The target is a glutaredoxin domain-containing protein from Greenvirus.

Target sequence: MSRKFEIYTRDGCPFCDRIKKVLTGKGLQYTEHKLGVSFDREGYYQRFGRGTTFPQVIMDGQRLGGCQESVKYLVENKII

Starting minibinder sequence: SSLFDILSKFLPTEEQMKVLFPIFMKEAKEKGIDLKLVEEVYEITRDDPELFFDIMTILIEGADDDN

Structure prediction before any mutation:
Amino acid sequence: MSRKFEIYTRDGCPFCDRIKKVLTGKGLQYTEHKLGVSFDREGYYQRFGRGTTFPQVIMDGQRLGGCQESVKYLVENKII
Amino acid sequence: SSLFDILSKFLPTEEQMKVLFPIFMKEAKEKGIDLKLVEEVYEITRDDPELFFDIMTILIEGADDDN
Repeated sequence: MSRKFEIYTRDGCPFCDRIKKVLTGKGLQYTEHKLGVSFDREGYYQRFGRGTTFPQVIMDGQRLGGCQESVKYLVENKII
Repeated sequence: SSLFDILSKFLPTEEQMKVLFPIFMKEAKEKGIDLKLVEEVYEITRDDPELFFDIMTILIEGADDDN
């Protein structure tokens, strides 16, 4: 029933801060993976593709995409 | 700067948002944003103007490309 969110973030990332505020503001829990803590850029690009922006959002194992795409999906599908 | 930019920094109260929302709809239309999406965001954030602006900033400005 509950959804599992994972977000991939970096320091100095305003949209990383915004997506956390959105999820928290709607009472949704998430696991945060931070660049330089639990992954590096090579691992990030191998997983998500070169040129991938921050953040990246995963819901129940499904990659929603970056901040804008993810929030649009969440609103359109009534998840938030 | 646009009215949206000014008000996102001011963080209007819920009552002020009710008055200002038609103006936000006009601003969103001028920026080419889907007005149905803006209305839905407003409905789900009516008592939380900060959350409204956080979501709208994401939808208007997108993600940071620079890592």

All structures and binding effects described here are computed, not measured.

The first variant applies Leu37Arg+Glu50Asp+Leu59Val to the starting binder, and its predicted affinity is lower. In helix 3, position 37 trades packing on target Val75 for a salt bridge with target Glu76. In helix 4, Asp50 pairs with target Lys21, but the shorter Val59 no longer reaches target Val71. The new charge pairs apparently do not repay the lost hydrophobic contact, and the starting design remains the running best.

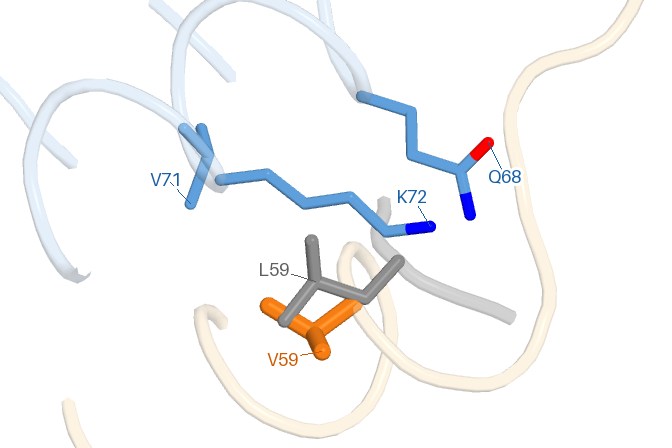
Leu59Val beside target Gln68, Val71 and Lys72, with the old side chain gray, the new one orange and target residues blue. These views use one predicted model apiece and draw its polar contacts as dashes; some don't hold up in repeat predictions, and the text doesn't count them.

Asp54Gln+Ile58Gly, both in helix 4, is expected to hurt. Binder Ile58 nestles among target Phe15, Arg18, Cys67, Gln68 and Val71, a largely nonpolar site that glycine cannot fill. Gln54 meanwhile reduces a salt bridge with target Arg18 to a hydrogen bond, so either mutation may contribute.

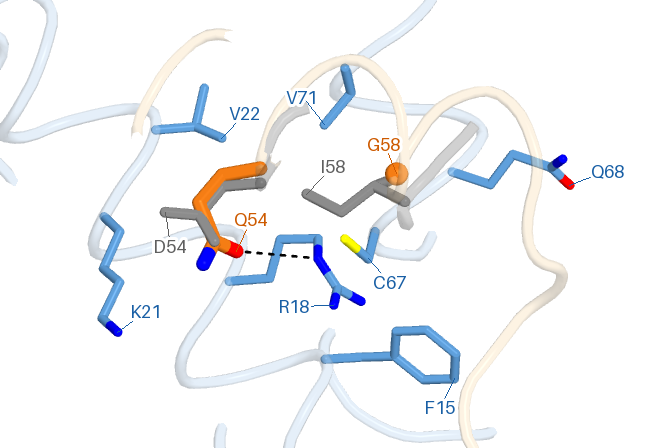
Ile58Gly and Asp54Gln with target Phe15, Arg18, Lys21 and Val71.

With Ile58Met+Leu59Gln+Ala63Phe, predicted affinity falls. Met58 extends to target Ile19 and Val22 but loses a backbone hydrogen bond to target Gln68. Polar Gln59 gives up leucine's packing against target Val71 and Lys72, a plausible cost, while Phe63, in the binder's C-terminal loop, only grazes the target.

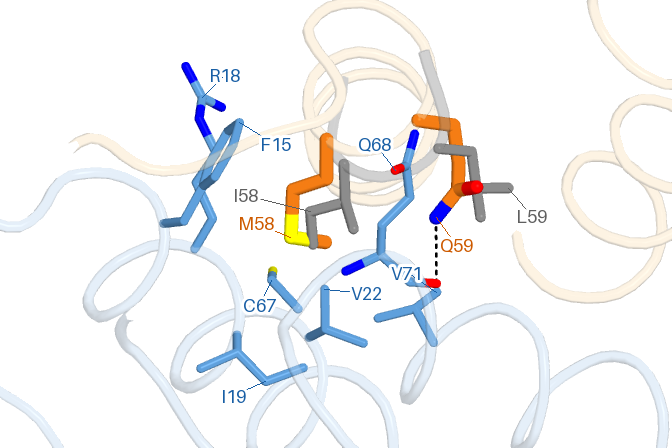
Ile58Met and Leu59Gln with target Ile19, Val22, Gln68 and Val71.

Glu40Asp+Glu50Asp+Glu61Asp leaves predicted affinity about the same. Shortening residue 40 in helix 3 removes its salt bridge with target Lys78 and most of its contact with target Val75, suggesting that neither is essential. Binder positions 50 and 61 hardly meet the target before or after. The variant is not kept.

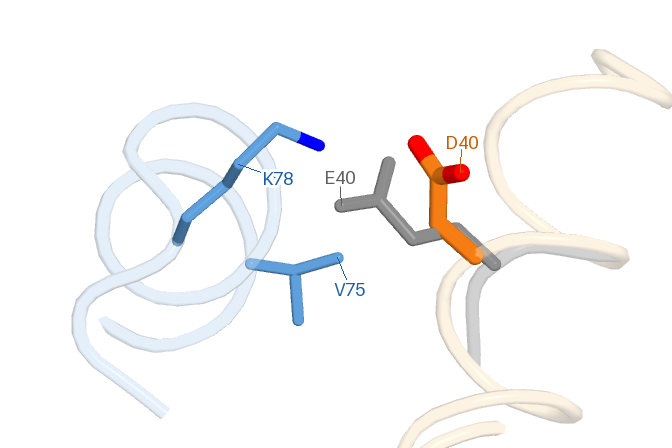
Glu40Asp beside target Val75 and Lys78.

Glu40Phe+Asp66Glu is expected to weaken binding. Phe40 lies against target Val75 and Lys78 but cannot form a salt bridge, and loop residue 66 loses its faint contact with target Arg10. Since the previous variant loses the same bridge without penalty, these contacts do not fully explain the result.

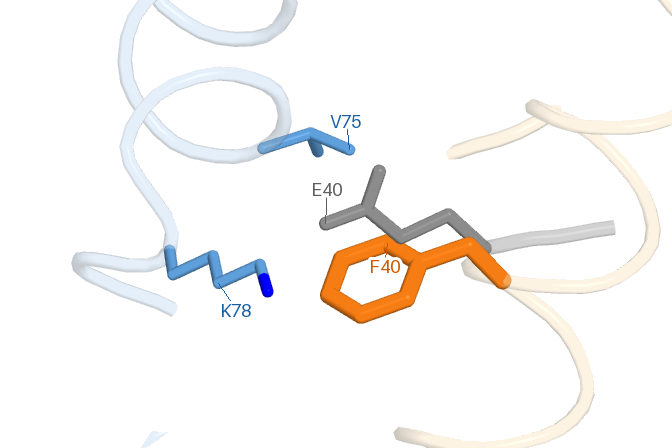
Glu40Phe beside target Val75 and Lys78.

For Glu40Val+Asp54Tyr, predicted affinity is lower. Val40 retains contact with target Val75, and Tyr54 rests on target Lys21, but the salt bridges to target Lys78 and Arg18 both disappear. Removing two acids probably makes the binder a poorer match for this basic surface.

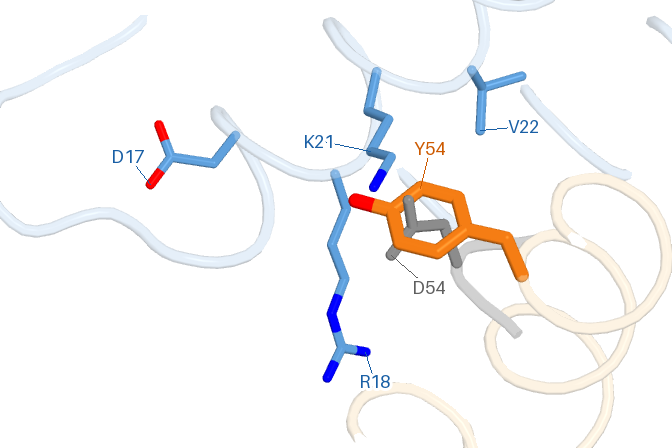
Asp54Tyr with target Asp17, Arg18, Lys21 and Val22.

Val41Leu+Leu59Glu is expected to hurt severely. The complex cannot be modelled with confidence, so only the old contacts offer clues. Val41 in helix 3 touches target Val75, where a larger residue might crowd the interface. Leu59 covers target Val71, a nonpolar partner that would poorly suit a carboxylate.

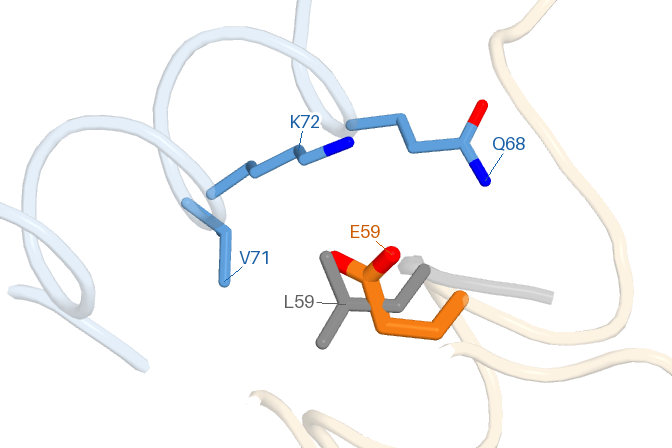
Leu59Glu with target Gln68, Val71 and Lys72.

Glu40Leu+Ile55Gln gives a much lower predicted affinity, with no reliable binding geometry. In the running best, Ile55 in helix 4 sits against target Val22. Burying an amide there without hydrogen-bonding partners could be costly, although the mutation at position 40 may share the blame.

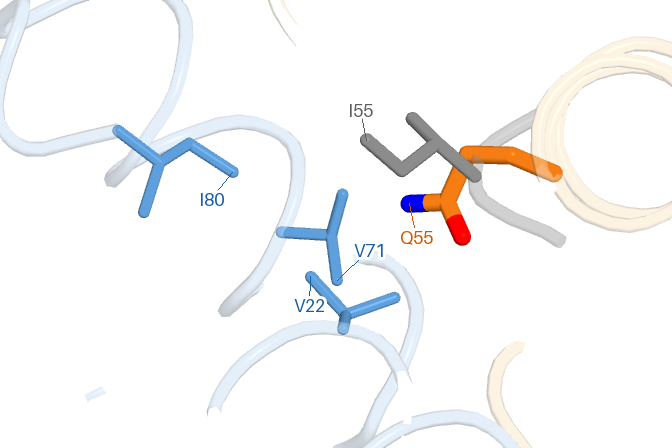
Ile55Gln, overlaid on the earlier design's pose, with target Val22, Val71 and Ile80.

Predicted affinity drops sharply with Val41Phe+Ile58Phe, and the binder's placement becomes uncertain. Both mutations preserve hydrophobicity, so shape is the likelier problem. Rigid rings may not fit where Val41 meets target Val75, or where Ile58 lodges between target Phe15 and Val71.

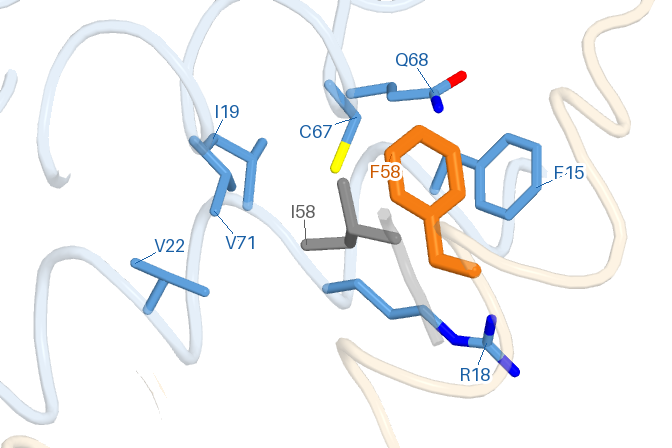
Ile58Phe with target Phe15, Arg18, Cys67 and Val71.

Glu40Gln+Ile58Leu+Asn67Asp is expected to make little difference. Leu58 adds contacts with target Ile19 and Val22 while releasing target Gln68. The terminal Asp67 gains a salt bridge with target Arg41, as position 40 loses its own with target Lys78. Gains and losses may cancel, and the starting design stays the running best.

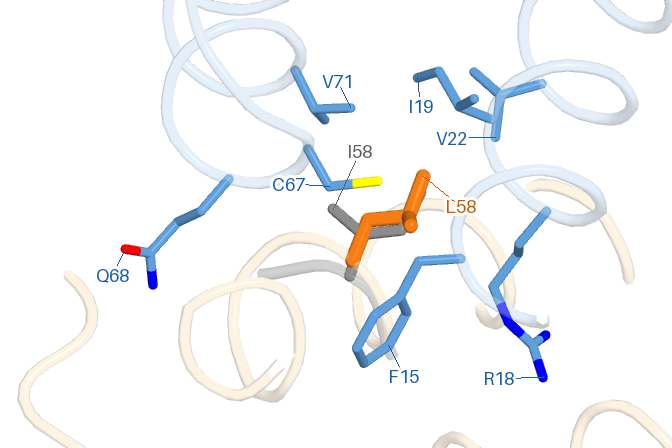
Ile58Leu with target Phe15, Ile19, Val22 and Gln68.

With Leu11Ile+Asp65Glu, predicted affinity is higher. Both positions lie in loops. Residue 65 shifts from target Thr53 to target Phe15, where its extra methylene may improve packing on the ring. Residue 11 has no lasting target contact in either form, but an indirect effect cannot be excluded. This variant becomes the running best.

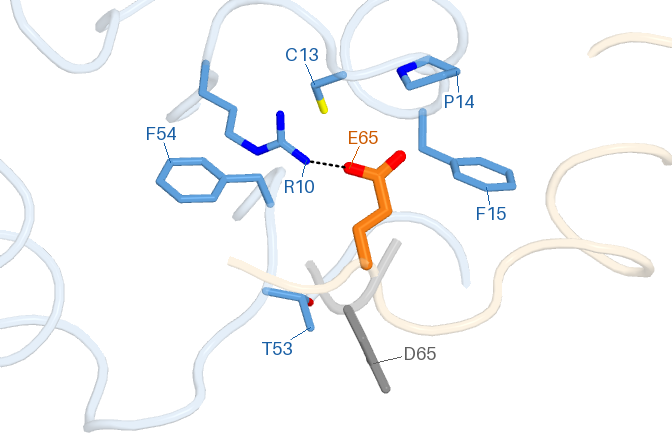
Asp65Glu with target Arg10, Phe15 and Thr53.

On that background, Ile58Leu+Glu65Ile+Asp66Tyr is expected to hurt. Leu58 makes the same exchange of contacts as before. The binder's tail, now short of two acids, loses the packing of residue 65 on target Phe15 and of residue 67 on target Phe54. Its new hydrophobic side chains merely brush the surface and seem to offer little in return.

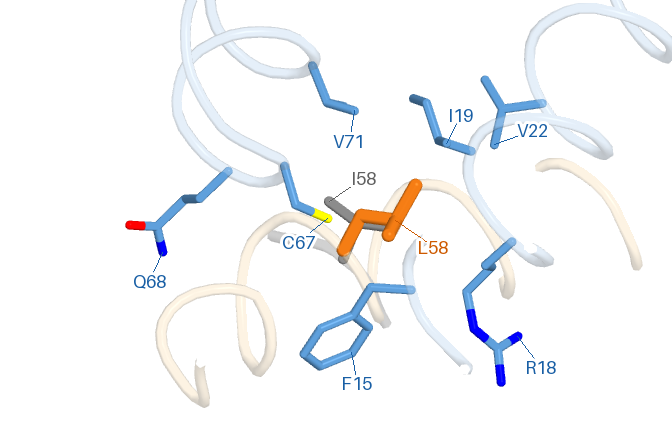
Ile58Leu amid target Phe15, Arg18, Ile19 and Val22.

Leu51Ile+Ile55Ala+Thr57Ile, all in helix 4, is expected to help. Ile51 preserves contact with target Val22, Gly25 and Lys26, while Ala55 nearly withdraws from target Val22. Ile57 adds target Phe15 to its existing contact with target Arg18. Elsewhere, binder Asp5 gains a salt bridge to that arginine, and helix 3 rearranges its contacts, with binder Ile44 replacing Val41 against target Val75. Added nonpolar surface at 57 and a smaller residue at 55 may let the helices settle better, but no mutation is tested alone. All three enter the running best.

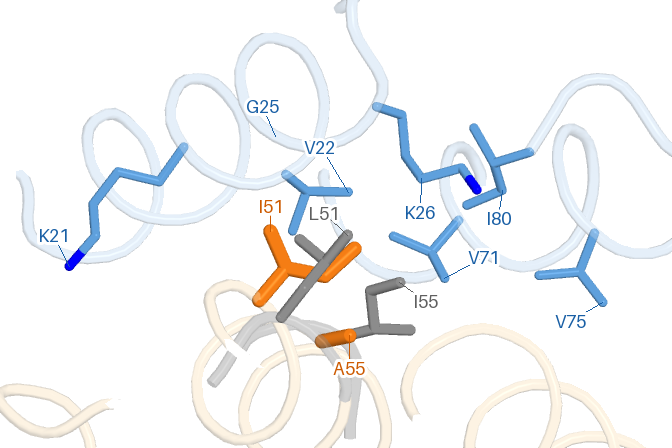
Leu51Ile and Ile55Ala with target Val22, Gly25, Lys26 and Val71.

Ala55Tyr+Ile58Arg+Asn67Asp lowers predicted affinity greatly and yields no dependable model of the complex. Arginine would bring a charge to where Ile58 meets target Phe15, Ile19 and Val71, and tyrosine may be too bulky beside target Val22. Asn67Asp, present earlier in a neutral variant, is a less likely cause.

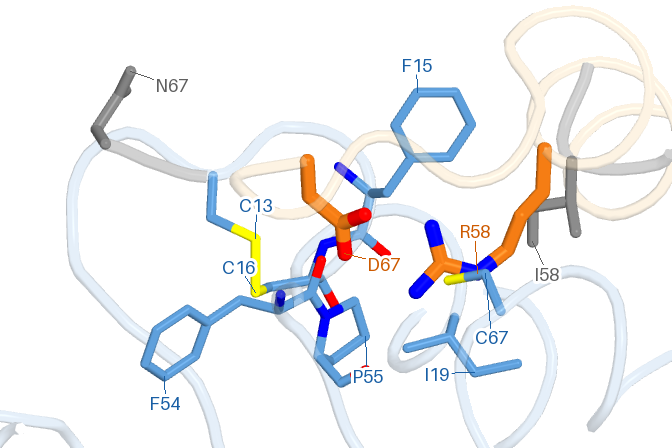
Ile58Arg and Asn67Asp, overlaid on the earlier design's pose, with target Phe15, Ile19, Phe54 and Cys67.

Predicted affinity is essentially unchanged by Ile57Tyr+Gly62Asp. Tyr57 keeps contact with target Phe15 and Arg18 and adds target Pro14, while loop residue Asp62 stays peripheral. However, binder Ile58 trades target Phe15 for Gln68, and binder Leu59 leaves target Val71. Position 57 appears to have room for a ring, but the variant is not carried forward.

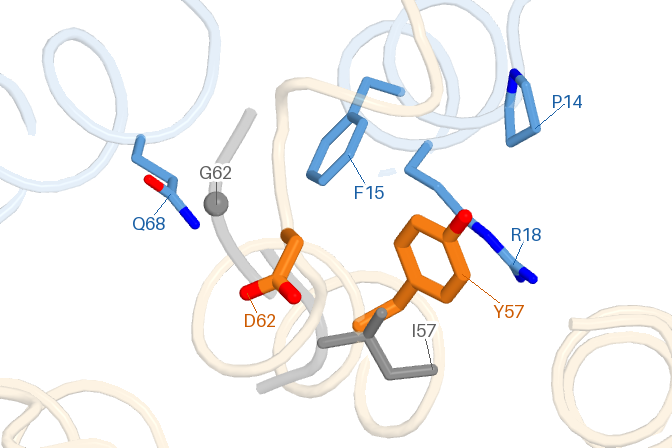
Ile57Tyr and Gly62Asp with target Pro14, Phe15, Arg18 and Gln68.

Glu40Ser+Asp48Val+Ala55Glu is expected to hurt badly, and its contacts cannot be assigned reliably. In the running best, Asp48 in the loop before helix 4 forms a salt bridge with target Lys26, which valine cannot do. Glu55 would also put a charge beside nonpolar target Val22, and Ser40 may be too short to reach target Val75.

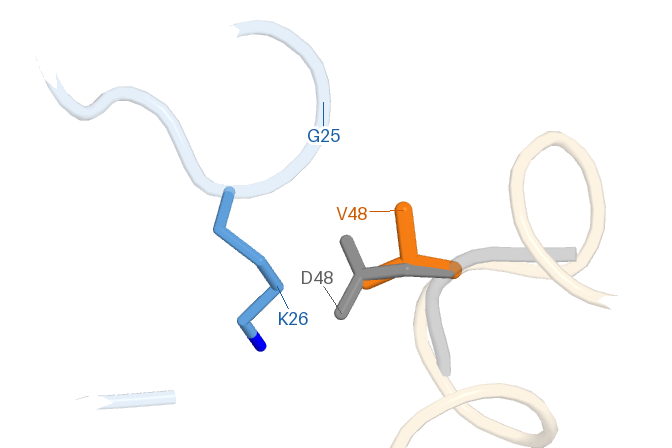
Asp48Val, overlaid on the earlier design's pose, with target Gly25 and Lys26.

Glu40Gln+Ile51Leu+Ile58Leu has a lower predicted affinity. All three positions keep their partners, and Leu58 even adds target Val22. Binder Asp48, however, loses its packing and salt bridge with target Lys26, which instead hydrogen-bonds to the backbone of binder Ile44. A change in side-chain branching may thus disturb a neighboring interaction.

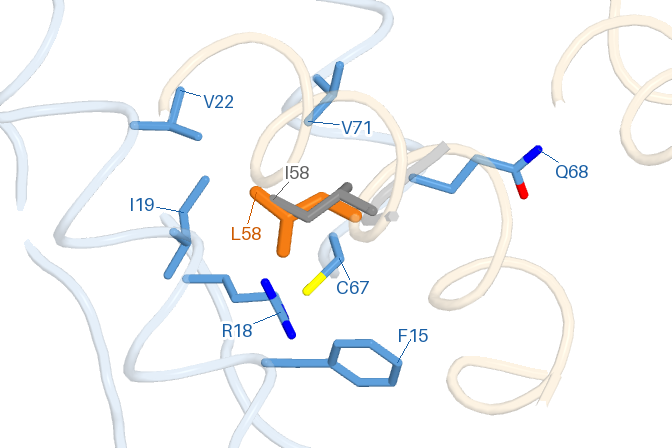
Ile58Leu with target Phe15, Ile19, Val22 and Val71.

Ile33Arg+Ile51Val+Asp54Leu is expected to reduce affinity. The smaller Val51 loses target Val22, and Leu54 still lies against target Arg18 and Lys21 but cannot pair with their charges. Binder Asp48 again parts from target Lys26, while loop residue 33 remains marginal. The lost packing and salt bridges are the probable causes.

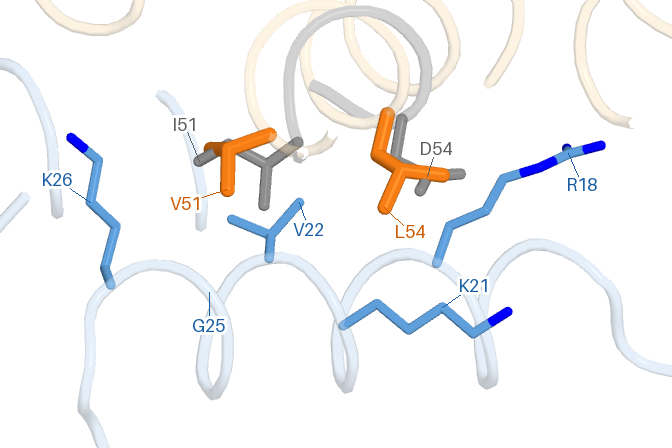
Ile51Val and Asp54Leu with target Arg18, Lys21, Val22 and Lys26.

The best design overall carries Leu11Ile+Leu51Ile+Ile55Ala+Thr57Ile+Asp65Glu. Its predicted affinity is far higher than that of the starting design, and its interface is modelled with confidence.

Final sequence: SSLFDILSKFIPTEEQMKVLFPIFMKEAKEKGIDLKLVEEVYEITRDDPEIFFDAMIILIEGADEDN

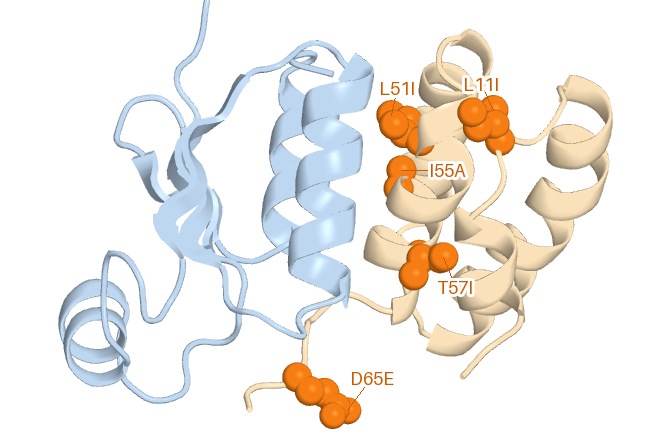
The final complex, with the target pale blue, the binder pale orange and side chains that differ from the start as orange spheres.

Against this target, the predictions favor a closely fitted aliphatic face on binder helix 4. Ile58 is its center, meeting target Phe15, Arg18, Ile19, Cys67 and Val71. Around it, Ile51 covers target Val22, Gly25 and Lys26, Leu59 covers target Val71 and hydrogen-bonds through its backbone to target Gln68, and isoleucine or tyrosine at 57 reaches target Phe15. Alanine suffices at 55 in this setting. From helix 3, Leu37 and Ile44 extend the nonpolar contact over target Val75.

At the rim, the predictions favor acids facing basic residues, especially binder Asp48 opposite target Lys26 and binder Asp54 and Asp5 opposite target Arg18, along with a tail that stays acidic. Because every variant combines mutations, what to avoid is inferred: glycine, a ring or a charge at 58, polar or bulky aromatic residues at 55, shorter or polar residues at 59, larger residues at 41, and hydrophobic replacements for the acids at the rim.